# Minibinder mutations against a bacterial DUF6980 family protein

The target is a DUF6980 family protein from bacteria.

Target sequence: MNCKKYRELYEKHSKLPLSKEIWNSSLHGEWIRHQDNCKKDCADWTISQRIIARGYNPINFPCVHIADQVTQKCLDHPDPMNCPDILIIYSVQEKIYELPIRDGGKSGSKIDFCPWCGVALKPIKGNF

Starting binder, the first baseline: NDYILLVEYLLRNIRQMSDEELIEDVRFAKEHAKSREDKYMFKRLIRRAAKKIPGIEEEFLGQ

The predicted pose of the binder on its target:
Amino acid sequence: MNCKKYRELYEKHSKLPLSKEIWNSSLHGEWIRHQDNCKKDCADWTISQRIIARGYNPINFPCVHIADQVTQKCLDHPDPMNCPDILIIYSVQEKIYELPIRDGGKSGSKIDFCPWCGVALKPIKGNF
Amino acid sequence: NDYILLVEYLLRNIRQMSDEELIEDVRFAKEHAKSREDKYMFKRLIRRAAKKIPGIEEEFLGQ
């Protein structure tokens, strides 16, 4: 699967629940393999599409990896501090990014760089 | 092979799924679990889903 085909198939393959057609074909596996192995940034492109679908502009964030983490919502946990699957929290008041400490409190460890791409973290631009 | 990728995709996105959406994919995942490895992956999906939907483990992992 080339990058052009991968991106054409994004809407079909990103939709949840997965369609019966996807369950009955090998095409979704090929699509995921391309996302994971593409050297032409199809993974970053895919993350950008998710951020846009959530109603955010990816350019307002330090990188797409941070944007993906801080724009996620857990339907089961309205406060992201209470969601065990949330890795990074952005403090709007302090304008910092934290790794939550899961000790029953609300503390976190400040981070200054993206764990995935290494860019220096900056406050989110615009409305968040 | 492709089954494992489908189940891993669901596991990555389960936080953004409604209960109804997750139940639908769990039903298809059960139908398509053929190999021993598929059934192991299905059990992982159900254990994670049980944190969200009480009783789903009993419904889909029955005897």
């Amino acid at each position: 699967m080339n990058c052009k085909k991968y991106r054409e198939l994004y809407e079909k393959h990103s939709k949840l629940p997965l369609s019966k057609e996807i369950w009955n074909s090998s095409l979704h596996g090929e699509w995921i393999r391309h996302q994971d192995n593409c050297k032409k940034d199809c993974a970053d492109w895919t993350i950008s599409q998710r951020i846009i679908a959530r109603g955010y502009n990816p350019i307002n964030f330090p990188c797409v990896h941070i944007a993906d983490q801080v724009t996620q919502k857990c339907l089961d946990h309205p406060d992201p501090m209470n969601c065990p699957d949330i890795l990074i929290i952005y403090s709007v008041q302090e304008k910092i990014y934290e790794l939550p400490i899961r000790d029953g409190g609300k503390s976190g460890s400040k981070i200054d760089f993206c764990p995935w791409c290494g860019v220096a973290l900056k406050p989110i631009k615009g409305n968040f | 092979n492709d089954y494992i990728l489908l189940v891993e995709y669901l596991l990555r996105n389960i936080r953004q799924m409604s209960d109804e959406e997750l139940i639908e994919d769990v039903r298809f995942a059960k139908e398509h679990a053929k190999s021993r490895e598929d059934k192991y992956m299905f059990k992982r999906l159900i254990r994670r889903a049980a944190k969200k939907i009480p009783g789903i483990e009993e419904e889909f992992l029955g005897q």

All structures and binding outcomes here are computer predictions, not measurements.

## The first two helices

Does the binder mutation Y9I favour or disfavour binding to the target?

Prediction: It disfavours binding. Y9, in helix 1, hydrogen-bonds to the backbone of target S14 and rests against L16, L18, H28 and I32. Isoleucine is shorter and has no hydroxyl, so it probably cannot span this patch. The variant cannot be placed reliably, and the baseline stays.

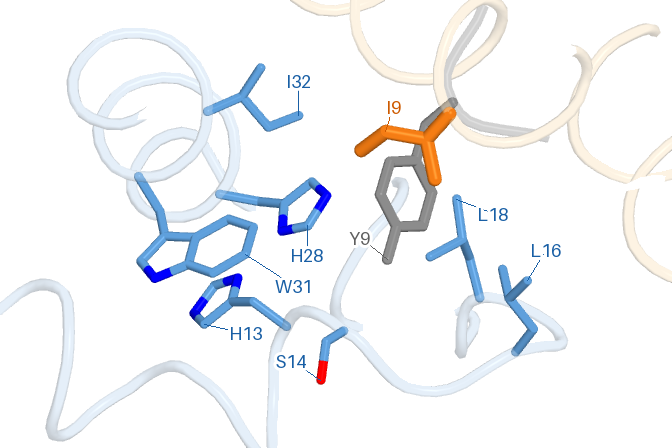
Y9I near target S14, L16, H28 and I32, with the old side chain gray, the new one orange and target residues blue. Dashes in these pictures mark polar contacts in a single prediction; the text counts only contacts that most of the models share.

Will E21R let the binder engage the target more strongly?

Prediction: No, far less strongly. E21, in helix 2, lies against target P17, and the arginine variant has no dependable pose. That contact alone does not explain so large a loss.

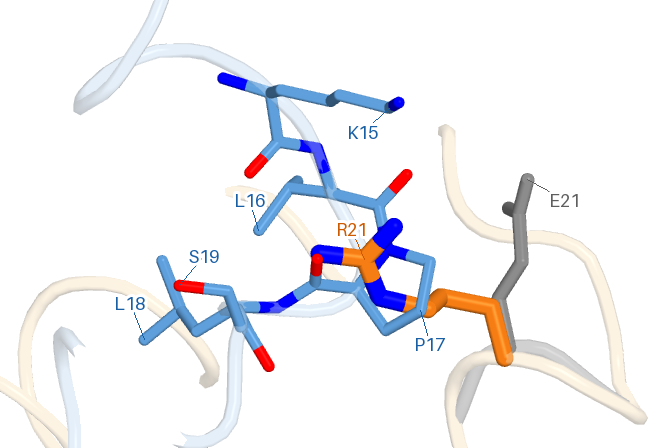
E21R laid onto the baseline pose, beside target K15, L16 and P17.

Is the D25R variant a weaker or stronger partner for the target?

Prediction: Much weaker, it appears. D25, in helix 2, touches target P17 and L18 and hydrogen-bonds to W23 and the L18 backbone. No reliable pose emerges with arginine, whose large, positive end may fit poorly among these mostly nonpolar neighbours.

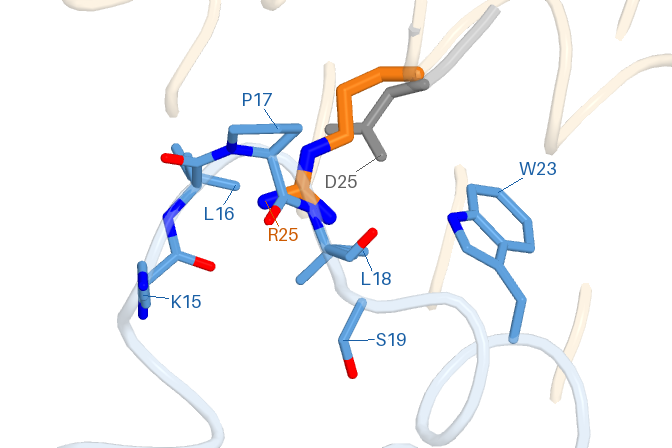
D25R laid onto the baseline pose, near target P17, L18 and W23.

## Helix 1 and its neighbours

Does D2L/Y9D/L10F/Q16A compromise recognition of the target?

Prediction: Yes, severely, leaving the pose uncertain. These helix 1 mutations remove D2's salt bridge to target R33, replace the Y9 ring with a small acid, enlarge L10 beside target L18 and W23, and trim the peripheral Q16. A charge on Y9's largely hydrophobic patch is a plausible cause, but is not isolated.

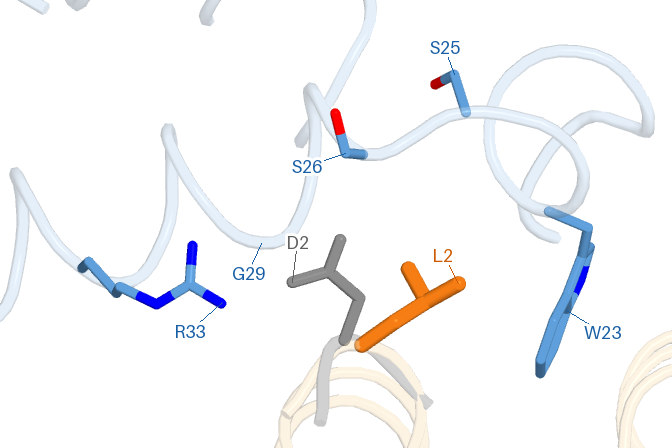
D2L laid onto the baseline pose, near target S26 and R33.

Does L6A/Q16Y/S18T/K52R reduce the binder's affinity for the target?

Prediction: Yes, affinity seems to decrease, and the placement is unreliable. Binder Q16 and S18 only graze the target, and arginine keeps the charge that K52 pairs with target D76. Suspicion therefore falls on L6A, which may leave a gap against target W23 and H28.

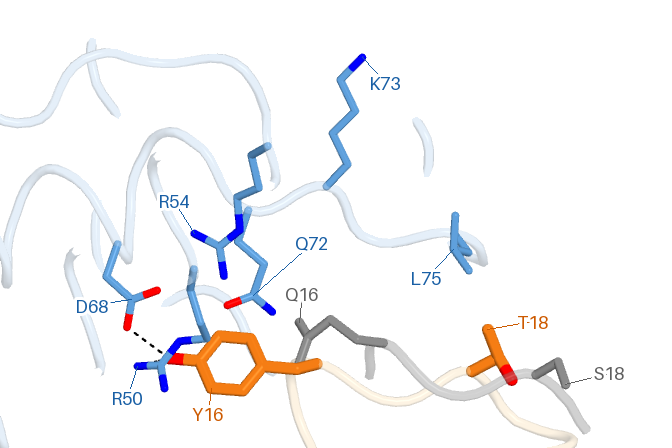
Q16Y and S18T near target Q72, K73 and L75.

Does R15Y/Q16W/M17I/F28L leave binding intact?

Prediction: Yes, essentially untouched. At the end of helix 1, Y15 gives up arginine's hydrogen bond to target Q72 but spreads over D76, H77 and P84, while W16 settles against Q72, K73 and I86. Binder I17 and L28 keep their predecessors' partners. Binder D25, however, loses its hydrogen bond to target W23. Gains and losses may cancel, and the baseline stays.

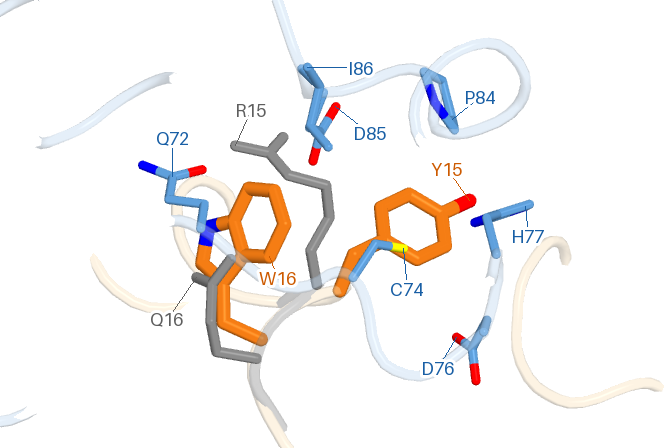
R15Y and Q16W near target Q72, D76, H77, P84 and I86.

Does R15Q/E21N/F28L/A29I favour or disfavour binding?

Prediction: It strongly disfavours binding, with no trustworthy pose. R15 loses its charge near target D85, E21 shortens beside P17, and A29 grows against W23. F28L was tolerated in the previous design, so crowding by the branched I29 is a likelier suspect, though the other mutations may contribute.

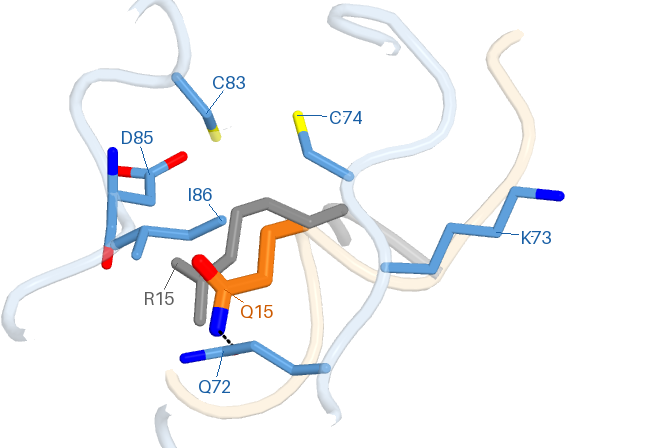
R15Q near target Q72, C74 and D85.

Will Y3F/L5Y/M17D/E24P let the binder engage the target more strongly?

Prediction: No, far less strongly, and the model cannot settle on a pose. Y3 loses its hydroxyl beside target W23, L5 becomes bulkier against G29, I32 and R33, and the loop residue M17 turns acidic next to L16. Proline at E24, which faces target P17, could also distort helix 2.

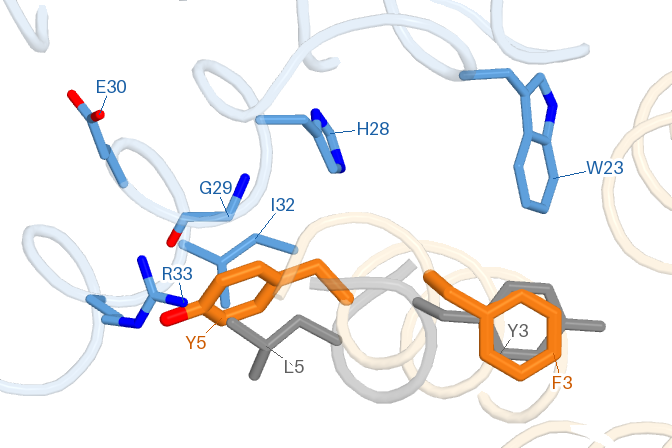
L5Y and Y3F laid onto the baseline pose, near target W23, G29, I32 and R33.

Is the L5P/R12M/N13L/R48K variant a weaker or stronger partner?

Prediction: Much weaker, it appears, with doubtful placement. Proline lacks a backbone NH and may disturb helix 1 where L5 meets target I32 and R33. The design also alters the marginal R12, N13 beside target L16, and R48's salt bridge to target D85, so blame cannot be assigned.

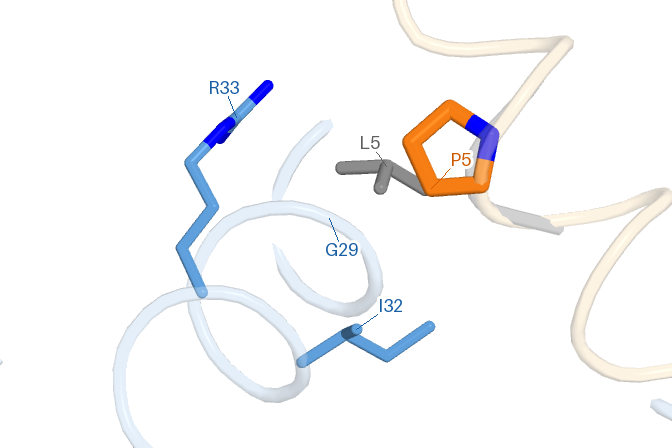
L5P laid onto the baseline pose, near target G29, I32 and R33.

## The surface around target W23

Does L6F compromise recognition of the target?

Prediction: No, recognition improves. Like leucine, F6 lies against target W23 and H28, and its broad ring probably fits these aromatic neighbours better. Binder Y9 trades target H28 for W31, and binder D2 leaves target S26. This design becomes the baseline.

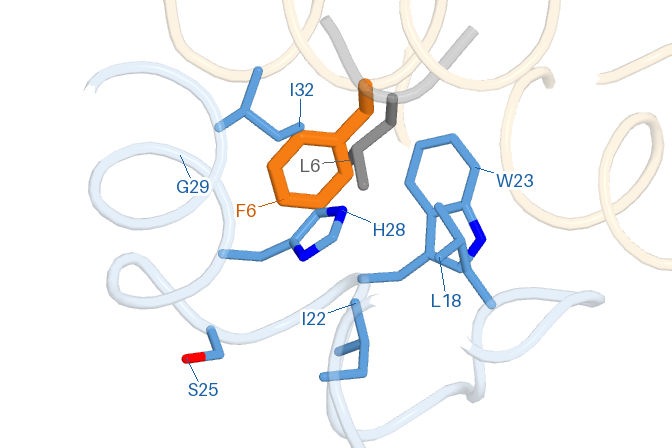
L6F beside target W23 and H28.

Does D2F/R15K/A29L/R48Y reduce the binder's affinity?

Prediction: Yes, affinity seems to fall sharply, and no credible pose remains. D2 and R48 can no longer form their salt bridges to target R33 and D85, and R15, which hydrogen-bonds to Q72, shortens. A29 is again enlarged against target W23, suggesting, without proving, that space there is tight.

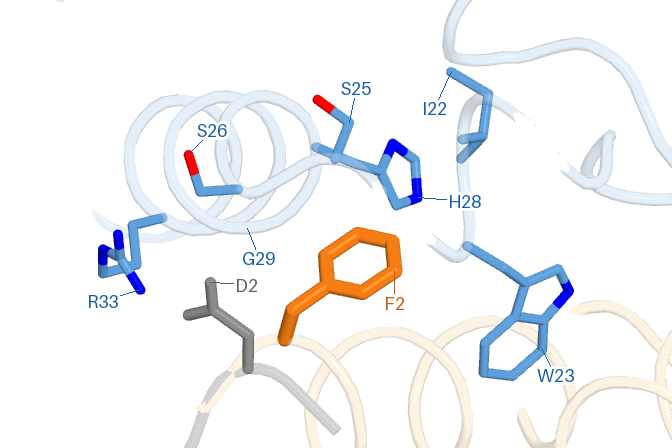
D2F laid onto the baseline pose, near target S26, G29 and R33.

Does Y3E/S18K/D25L/K52Y leave binding intact?

Prediction: No, it greatly impairs binding and leaves the pose unresolved. An acid replaces the Y3 ring against target W23, and the loop residue S18 gains a charge near target L75. Leucine cannot make D25's hydrogen bonds, nor tyrosine K52's salt bridge to target D76. Their separate costs are unknown.

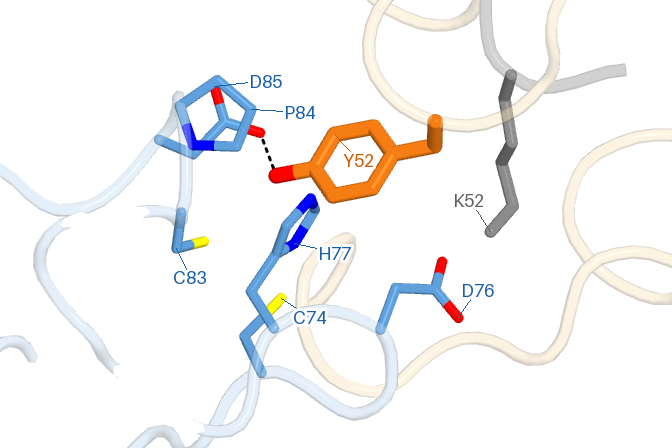
K52Y near target D76, H77 and D85.

Does L5V/F6K/D25M/F28M favour or disfavour binding?

Prediction: It favours binding. K6 still lies along target W23 and H28 and adds hydrogen bonds to the backbone of W23 and S25: lysine offers a nonpolar stem with a polar tip. V5 keeps target R33 but loses I32, and M28 retains K20 and W23. M25 touches target P17 and L18 without aspartate's hydrogen bonds, so those are dispensable here. All four mutations enter the baseline, with no single one credited.

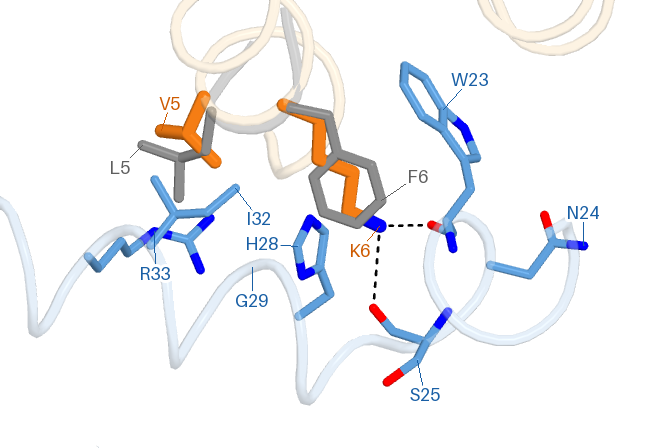
F6K and L5V near target W23, S25, H28, I32 and R33.

## The surfaces around target L16 and D85

Will Y9L/R15F let the binder engage the target more strongly?

Prediction: No, far less strongly. L9 only brushes target L16, losing tyrosine's hydrogen bond to S14 and its contacts with W31 and I32. F15 sacrifices a salt bridge to target D85 but reaches D76, H77 and P84. Since an aromatic at position 15 was tolerated earlier and Y9I alone was harmful, Y9L is the likelier cause.

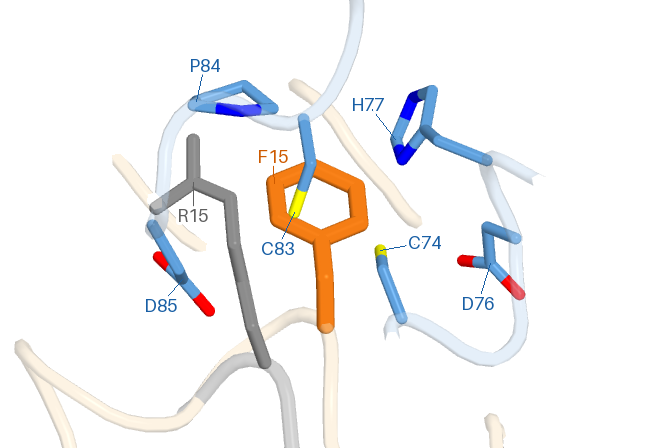
R15F near target D76, H77, P84 and D85.

Is the R15P/Q16R/D19H/L45F variant a weaker or stronger partner?

Prediction: Stronger, it appears. Binder D19 sat close to target D76, acid against acid; H19 replaces that likely repulsion with a hydrogen bond. P15 touches target D85, whose salt bridge passes from binder R15 to K52. R16 leaves target K73 to hydrogen-bond to the S14 backbone and touch L16 and R50. Neither L45 nor F45 makes steady target contact. Charge relief is a plausible contributor, and the whole set joins the baseline.

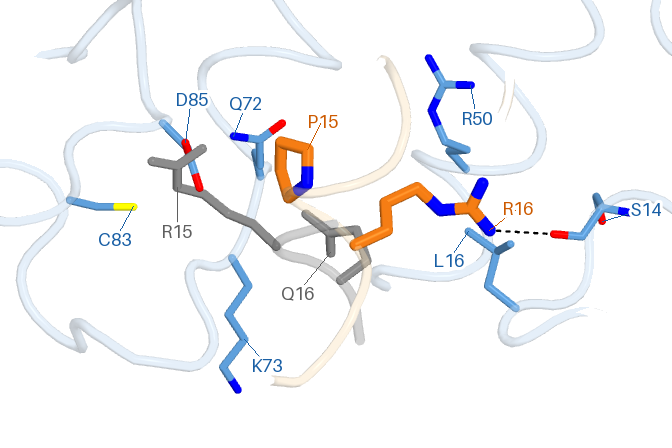
R15P and Q16R near target S14, L16, R50 and D85.

## Helix 2 beside target K20 and W23

Does M28L/H32G compromise recognition of the target?

Prediction: No, recognition improves. L28 keeps target K20 and W23 and adds a hydrogen bond to W23 through its backbone. G32 gives up histidine's contact with target W23 and its hydrogen bond to N24, yet binder M25 now reaches W23 and binder E21 reaches L16. Helix 2 may sit more snugly, though neither mutation is tested alone. Both are kept.

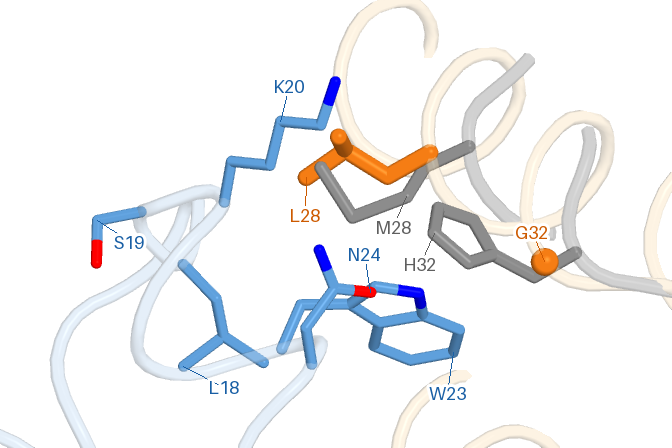
M28L and H32G near target K20, W23 and N24.

## What this target wants

The best design overall carries L5V/L6K/R15P/Q16R/D19H/D25M/F28L/H32G/L45F. It has a confidently modelled interface and is predicted to bind far better than the starting design.

Final binder: NDYIVKVEYLLRNIPRMSHEELIEMVRLAKEGAKSREDKYMFKRFIRRAAKKIPGIEEEFLGQ

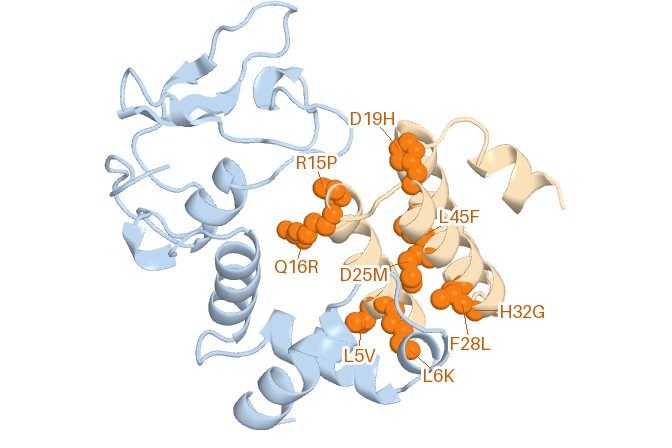
The final complex, with the target pale blue, the binder pale orange and side chains that differ from the start as orange spheres.

The predictions favour surrounding target W23 with nonpolar surface, supplied by binder Y3, K6, L10, M25, L28 and A29. Position 6 suits an aromatic ring or a long side chain that can reach the target backbone, and position 29 probably needs to stay small. They also favour tyrosine at position 9, against target W31 and I32, and glutamate at position 21, beside target L16 and P17.

Around this core, the modelled interface pairs opposite charges: binder D2 with target R33, R12 with D36, R16 with D68, E31 with K20, and both R48 and K52 with D85. Binder R16 also lies near target R50 and R54, a possible electrostatic cost. Position 19 appears to prefer a hydrogen-bond donor to an acid, while positions 15 and 16 accept varied side chains.

The clearest things to avoid, according to the predictions, are a smaller side chain at position 9 and arginine at 21 or 25. Proline at 5 or 24, bulk at 29 and removal of the outer salt bridges also look unfavourable, though these appear only in combination with other mutations.